Client: The target is a CdiI immunity protein domain-containing protein from Actinomycetes.

Target sequence: MNNALSRFGSDILGKCCWALKYNDGHPNGAWSTGEKLAVALVLDDEEFLTAEDYTIPEAKQRVFGGSWEWRNTNEFDTWLAQLRALLGNNSA

Starting nanobody, numbered sequentially along the chain: EVQLQASGGGLVQAGGSLRLSCAASRSISGLLEMGWYRQAPGKQRELVASIFLGGLTVYPDSVKGRFAISRDNAENTVYLQMNSLKPEDTAVYYCNTKTLDFEEFWGQGTQVTVSS

Co-folded model of the target and the binder:
Amino acid sequence: MNNALSRFGSDILGKCCWALKYNDGHPNGAWSTGEKLAVALVLDDEEFLTAEDYTIPEAKQRVFGGSWEWRNTNEFDTWLAQLRALLGNNSA
Amino acid sequence: EVQLQASGGGLVQAGGSLRLSCAASRSISGLLEMGWYRQAPGKQRELVASIFLGGLTVYPDSVKGRFAISRDNAENTVYLQMNSLKPEDTAVYYCNTKTLDFEEFWGQGTQVTVSS
């Protein structure tokens, strides 16, 4: 089941919209670690991940392992791609 | 704090249309998100449509192409236009909002009943 429109997915999508509008595409420092990393992964914010001492695999593991939203890492990768696709449709 | 008043529900035949309104107690131009959810008896509440800061709209596949969310900043109101209604769209519909501080507020539900 695609979880992109789940409660967590919707929360992350909203935070991505906020980051793009108000913070040059970077997560807000006040958000939880899981939220910051999820937003950085969706927006491909490698600068933020590096500043937080996460590689991309480490960030994925932190977000995937901190929730029971996804049954496996393939489902998690699909979820990331779906959020990115939704954000790319913003111009429509 | 945001108070939301949902209205516009009713009984409609399959294939018909209905427009829901969600009036907010303050300006909606500064809100992160406004959305519509629905809940049928014995089912979990599910997202029907959201509109985000910047104008992004999202819909689940079950309503995509049939429902459209829009907003009127001058009236502080968000609308859900529901076309080509099916009996499986029967539910209580709720609007909600999320502020820029990520606080969430819910309106009271409005019943939509689609008869065959």
């Amino acid at each position: 089941m695609n979880n992109a429109l789940s409660r967590f997915g919707s929360d992350i999508l909203g935070k991505c919209c906020w980051a793009l509008k108000y913070n040059d595409g970077h997560p807000n420092g006040a958000w939880s670690t899981g939220e910051k990393l999820a937003v950085a992964l969706v927006l491909d914010d490698e600068e933020f991940l590096t500043a937080e001492d996460y590689t991309i695999p480490e960030a994925k593991q932190r977000v995937f392992g901190g929730s029971w939203e996804w049954r496996n890492t393939n489902e998690f990768d699909t979820w990331l791609a779906q959020l990115r696709a939704l954000l790319g449709n913003n111009s429509a | 704090e945001v108070q939301l008043q949902a209205s516009g529900g009713g009984l409609v035949q399959a294939g018909g249309s209905l427009r829901l309104s969600c009036a907010a107690s303050r300006s909606i131009s500064g809100l992160l998100e406004m959305g519509w959810y629905r809940q049928a008896p014995g089912k979990q509440r599910e997202l029907v449509a959201s509109i985000f800061l910047g104008g992004l709209t999202v819909y689940p596949d079950s309503v995509k192409g049939r429902f459209a969310i829009s907003r009127d900043n001058a009236e502080n109101t968000v609308y859900l236009q529901m076309n080509s209604l099916k009996p499986e769209d029967t539910a209580v519909y709720y609007c909600n909002t999320k502020t820029l501080d990520f606080e969430e507020f819910w309106g009271q539900g409005t019943q939509v009943t689609v008869s065959s």

Consultant: All the structures and outcomes here come from computational predictions of the binding interface, not from measurements.

Client: The first design combines V58F and F102W. The binder's V58, in CDR2, rests against target L5 and L86, and its F102, in CDR3, against target K15, W18 and W31. How is the bound state affected?

Consultant: It is predicted to be destabilised, and no reliable pose emerges. Both swaps add bulk, so crowding is plausible, but either could be responsible.

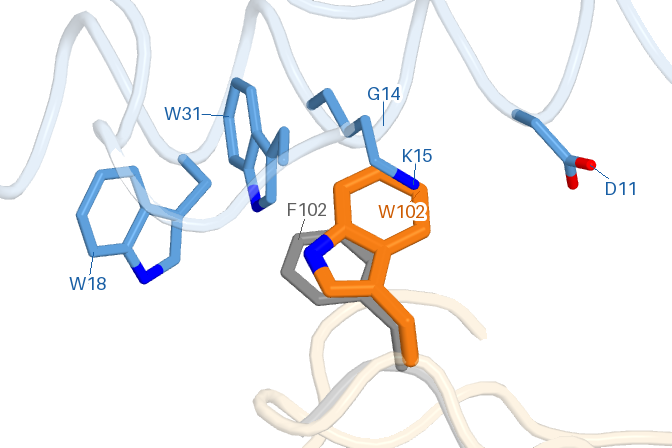
F102W overlaid on the starting pose near target K15, W18 and W31, with the old side chain gray, the new one orange and target residues blue. Only one of the repeated predictions is pictured each time, with dashes for its possible hydrogen bonds; only those that persist from model to model count as bonds in the text.

Client: Back on the starting binder, take E33W with F102M. E33, in CDR1, has no consistent target contact. What's the effect on binding?

Consultant: Positive, and strongly so in the prediction. W33 lies against target R7 and S10 and hydrogen-bonds to D11, while M102 meets D11 and K15. Binder L32, F52 and L53 gain target K15, S10 and W18 respectively, though F52 leaves C17. Replacing an acid near D11 with a large hydrogen-bond donor plausibly helps, but the credit belongs to the pair. This becomes the current lead.

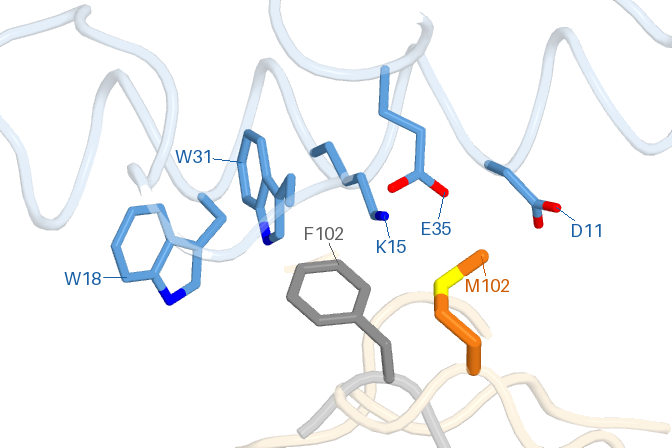
F102M beside target D11, K15, W18, W31 and E35.

Client: The binder's K98, in CDR3, forms a salt bridge with target D11. Does K98V make a better binder?

Consultant: No, a far worse one is predicted. Valine only grazes target R7 and D11, the pose moves, and binder W33 loses R7. A short, neutral side chain cannot replace the charge pair, which probably helps anchor the binder.

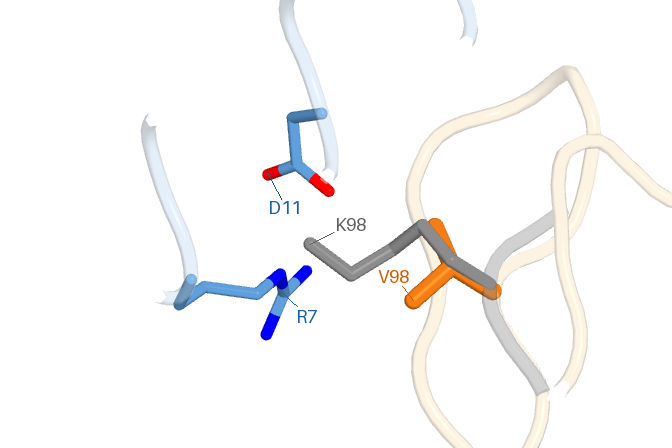
K98V with target R7 and D11.

Client: In CDR2, binder L53 touches target W18 and Y22. How would you characterise the impact of L53I on the bound state?

Consultant: The modelled bound state is stabilised. I53 keeps both aromatic partners and adds target C17. Isoleucine is the same size but branches nearer the backbone, which seems to fit this hydrophobic patch better. The current lead now carries E33W, L53I and F102M.

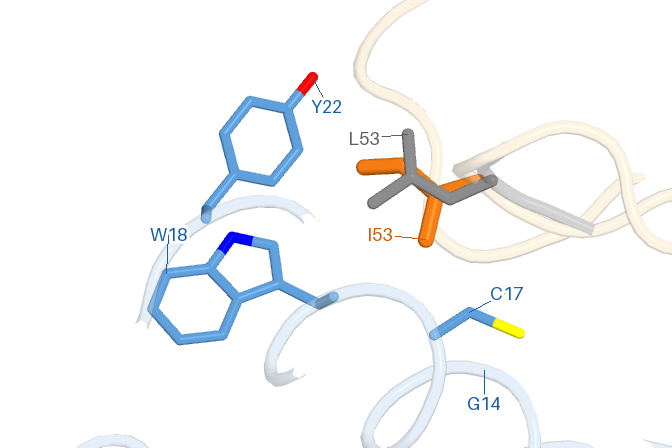
L53I among target G14, C17, W18 and Y22.

Client: Next come F52L and I53V in CDR2. Binder F52 covers target S10, L13 and G14, and I53 covers C17, W18 and Y22. What's the effect on binding?

Consultant: Strongly negative, as computed. L52 gains target C17 but gives up S10, V53 falls short of Y22, and binder W33 loses R7. The smaller side chains probably cover the target helix less completely, though their contributions can't be separated.

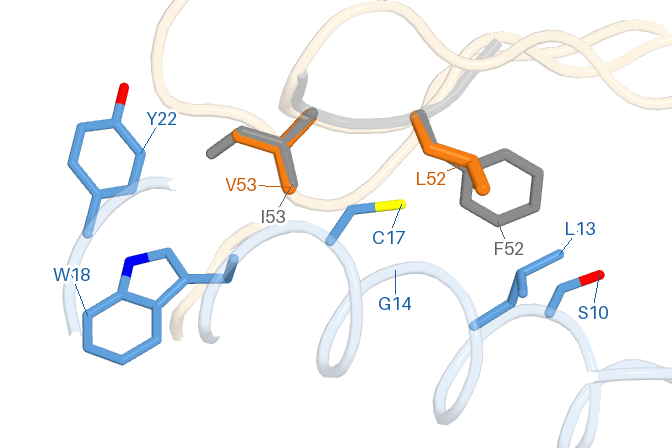
F52L and I53V against target S10, L13, G14, C17, W18 and Y22.

Client: In the current lead, L100 of CDR3 only brushes target W18. Does L100F improve the binder?

Consultant: No, it is predicted to be worse. F100 does settle against W18, so the contacts don't explain the decline. Touching more of the target is no guarantee of a better design.

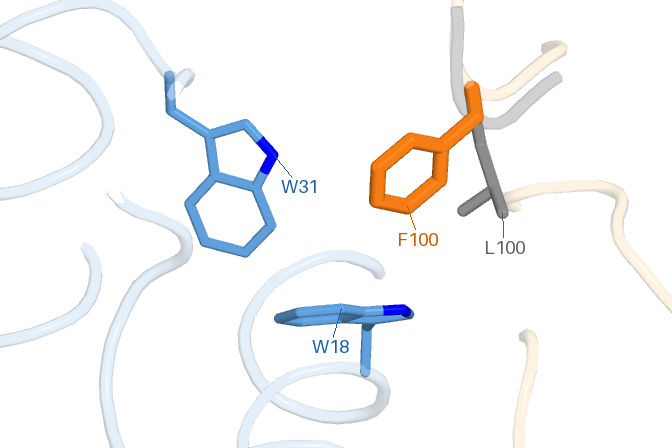
L100F near target W18 and W31.

Client: What about F52Q with G54D, both in CDR2? Binder F52 sits on target S10, L13 and G14, while G54 hardly reaches K21. What happens to the bound state?

Consultant: It is greatly destabilised in the model. Q52 touches target L13 and C17 but misses S10 and G14, and binder W33 loses R7. D54 meets C17 and forms no salt bridge with K21. Polar groups probably suit this largely nonpolar surface poorly, and replacing glycine may also restrict the loop.

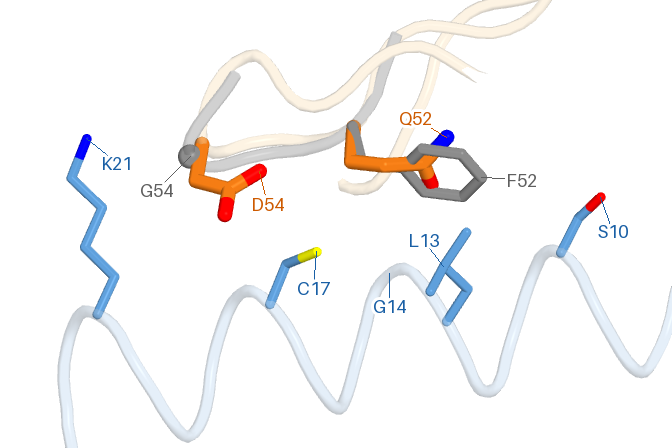
F52Q and G54D with target S10, L13, G14, C17 and K21.

Client: Now L56M and Y59R, again in CDR2. Binder L56 contacts target L13, C17 and N90, and Y59 skims L5. The effect on binding?

Consultant: Neutral, near enough, by prediction. M56 keeps leucine's partners and adds target L87, while R59 still only skims L5. Methionine apparently serves as another flexible hydrophobic side chain, and position 59 seems peripheral. Neither swap is carried forward.

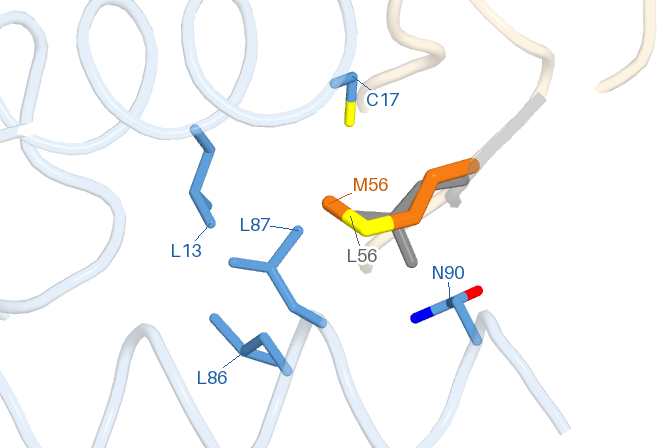
L56M among target L13, C17, L86, L87 and N90.

Client: Does Y59F alone, at that binder position on the fringe of target L5, make a better binder?

Consultant: No, it is expected to be about the same. F59 has no lasting target contact, which suggests the tyrosine hydroxyl contributes little. The current lead keeps Y59.

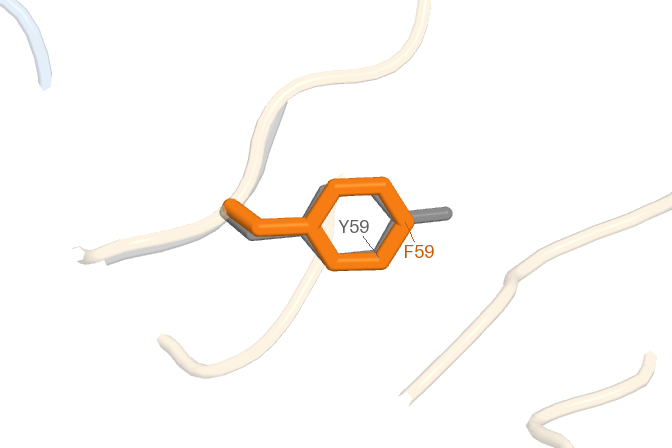
Y59F, with no target residue close enough to draw.

Client: Consider L56I with K98D. Binder L56 lies against target L13, C17 and N90, and K98 pairs with D11. How does the bound state respond?

Consultant: It is predicted to be severely destabilised, with no dependable pose. K98D would put an acid opposite target D11, turning attraction into repulsion. That fits the result for K98V, but L56I may contribute too.

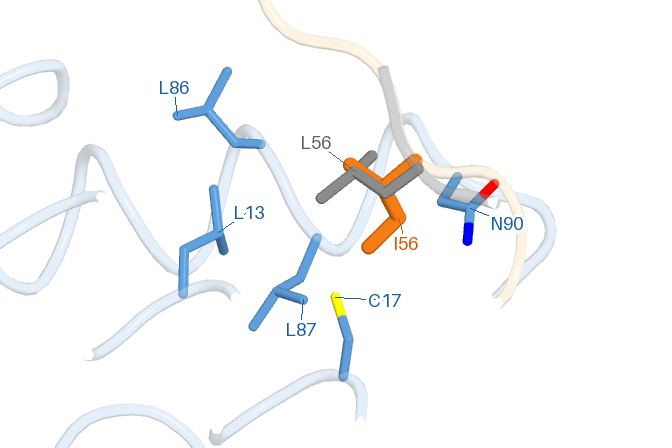
L56I overlaid on the current lead's pose, near target L13, C17, L86, L87 and N90.

Client: Then I53L with L56D. Binder I53 meets target C17, W18 and Y22, and L56 meets L13, C17 and N90. What's the effect on binding?

Consultant: Very negative in the model, which cannot place the binder with confidence. Leucine at 53 is already known to rank below isoleucine, yet it supports a pose in the earlier lead. That points to L56D, probably because it brings a charge into a hydrophobic patch.

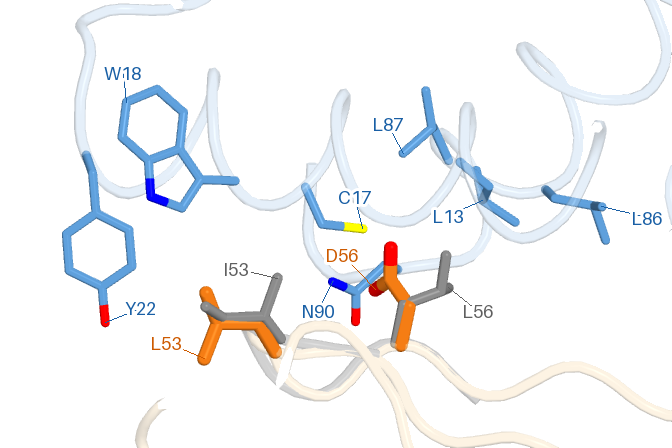
L56D and I53L overlaid on the current lead's pose, near target L13, C17, W18, Y22, L86, L87 and N90.

Client: Suppose F52L is paired with Y59L. Binder F52 spans target S10, L13 and G14, and Y59 is just within reach of L5. Is this a better binder?

Consultant: No, the prediction is for a worse one. L52 again trades target S10 for C17, and L59 remains marginal. Binder I53 gains G14, and K98 presses against D11 but also nears the like-charged R7. Meanwhile binder W33, L56 and V58 lose target R7, L13 and L86 respectively. Since other swaps at 59 matter little, the missing ring at 52 is the likelier cause.

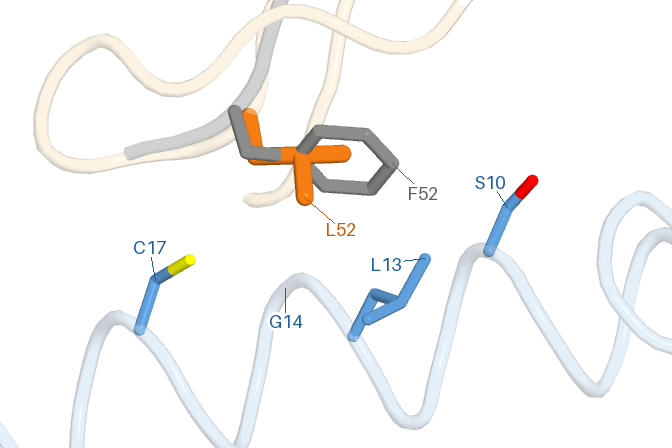
F52L with target S10, L13, G14 and C17.

Client: Binder E104, in CDR3, lies against target R7 and forms a salt bridge with it. How would you characterise the impact of E104V on the bound state?

Consultant: The computed bound state is heavily destabilised, and no trustworthy pose remains. Valine has neither the charge nor the reach to pair with arginine. With only one swap involved, this is good evidence that the salt bridge helps hold the modelled complex together.

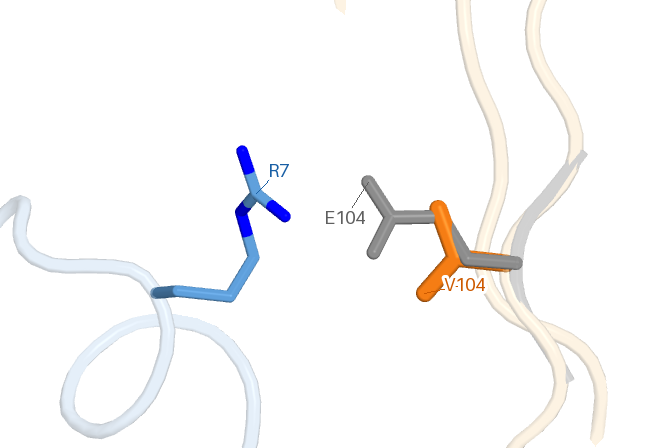
E104V overlaid on the current lead's pose, beside target R7.

Client: Binder L31, in CDR1, makes no regular contact with the target. What does L31V do to binding?

Consultant: Little, according to the prediction. V31 doesn't engage the target either, so shortening this side chain presumably leaves the interface alone. The swap is not kept.

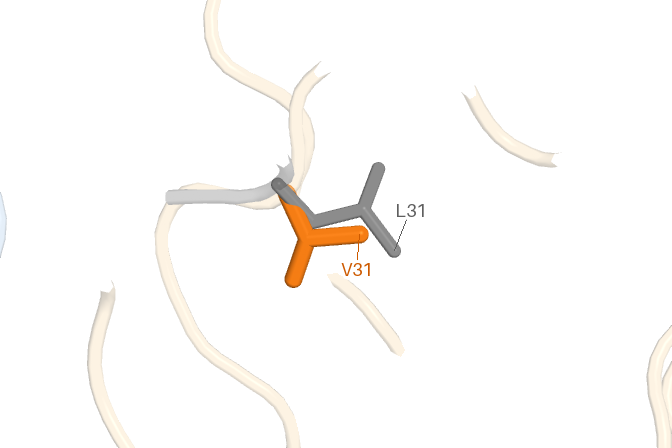
L31V, with no target residue near enough to show.

Client: Take W33L with V58I. Binder W33 contacts target R7 and S10 and hydrogen-bonds to D11, while V58 touches L5 and L86. Do they make a better binder?

Consultant: No, a much worse one is expected. L33 merely brushes S10, and the hydrogen bond is gone. I58 keeps L5 but loses L86, binder framework residue L47 leaves L5, and binder K98 sits close to the positive R7. Leucine lacks tryptophan's broad ring and its donor nitrogen, a likely cost, but V58I may share the blame.

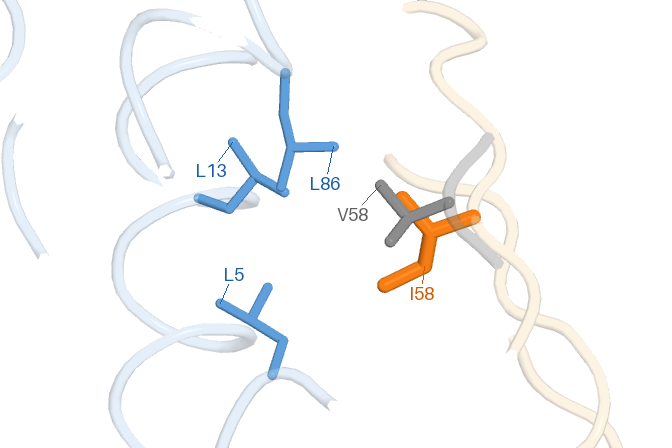
V58I near target L5, L13 and L86.

Client: And L100I, where the binder's leucine lightly touches target W18? What is its impact on the bound state?

Consultant: The bound state is predicted to be destabilised. I100 touches W18 just as lightly, so contacts offer no explanation. With phenylalanine also faring worse, leucine may suit the shape of CDR3, though that is speculation.

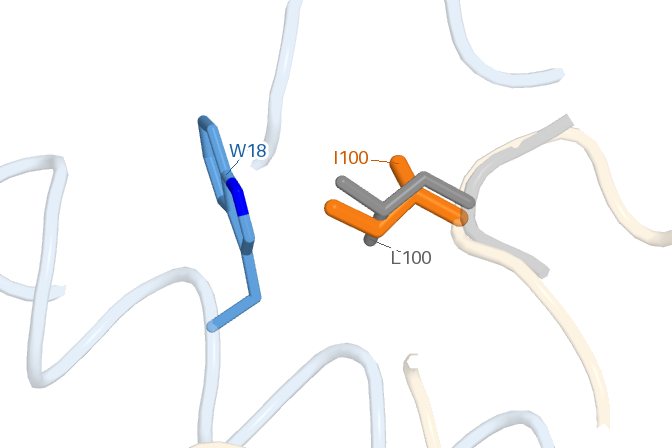
L100I beside target W18.

Client: Which design is best overall?

Consultant: The current lead, with E33W, L53I and F102M. It is predicted to bind far better than the starting nanobody, and its modelled interface is confident.

Final sequence: EVQLQASGGGLVQAGGSLRLSCAASRSISGLLWMGWYRQAPGKQRELVASIFIGGLTVYPDSVKGRFAISRDNAENTVYLQMNSLKPEDTAVYYCNTKTLDMEEFWGQGTQVTVSS

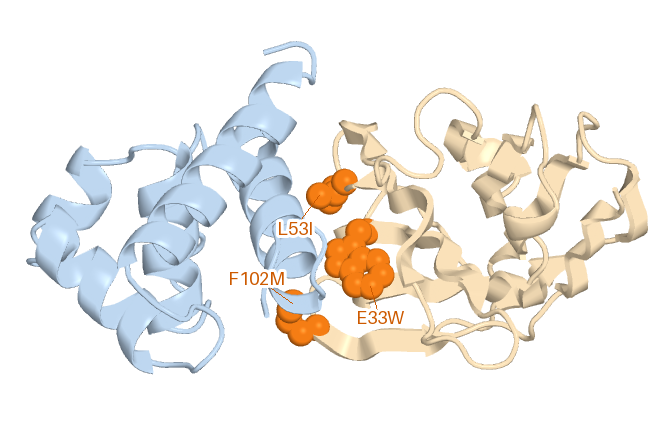
The whole final complex, with the target pale blue, the binder pale orange and side chains that differ from the start as orange spheres.

Client: So what does this target want from a binder?

Consultant: The predictions favor complementary charges next to closely fitted hydrophobic side chains. The clearest requirements are a positive side chain at binder position 98 for target D11 and a negative one at 104 for target R7. Tryptophan at binder position 33 reaches both target residues, and is favored together with methionine at 102, which lies on target D11 and K15.

Along the target helix from S10 to Y22, the predictions favor an aromatic ring at binder position 52, isoleucine at 53, and leucine or methionine at 56. Binder L32 covers target G14 and K15, while binder L47 and V58 meet target L5. Both designs that enlarge V58 fare worse, though each includes another swap. Leucine is preferred at binder position 100, and positions 31 and 59 appear tolerant.

The predictions argue against removing either salt bridge, shrinking the rings at binder positions 33 and 52, or putting polar or acidic side chains where CDR2 meets the target's hydrophobic surface.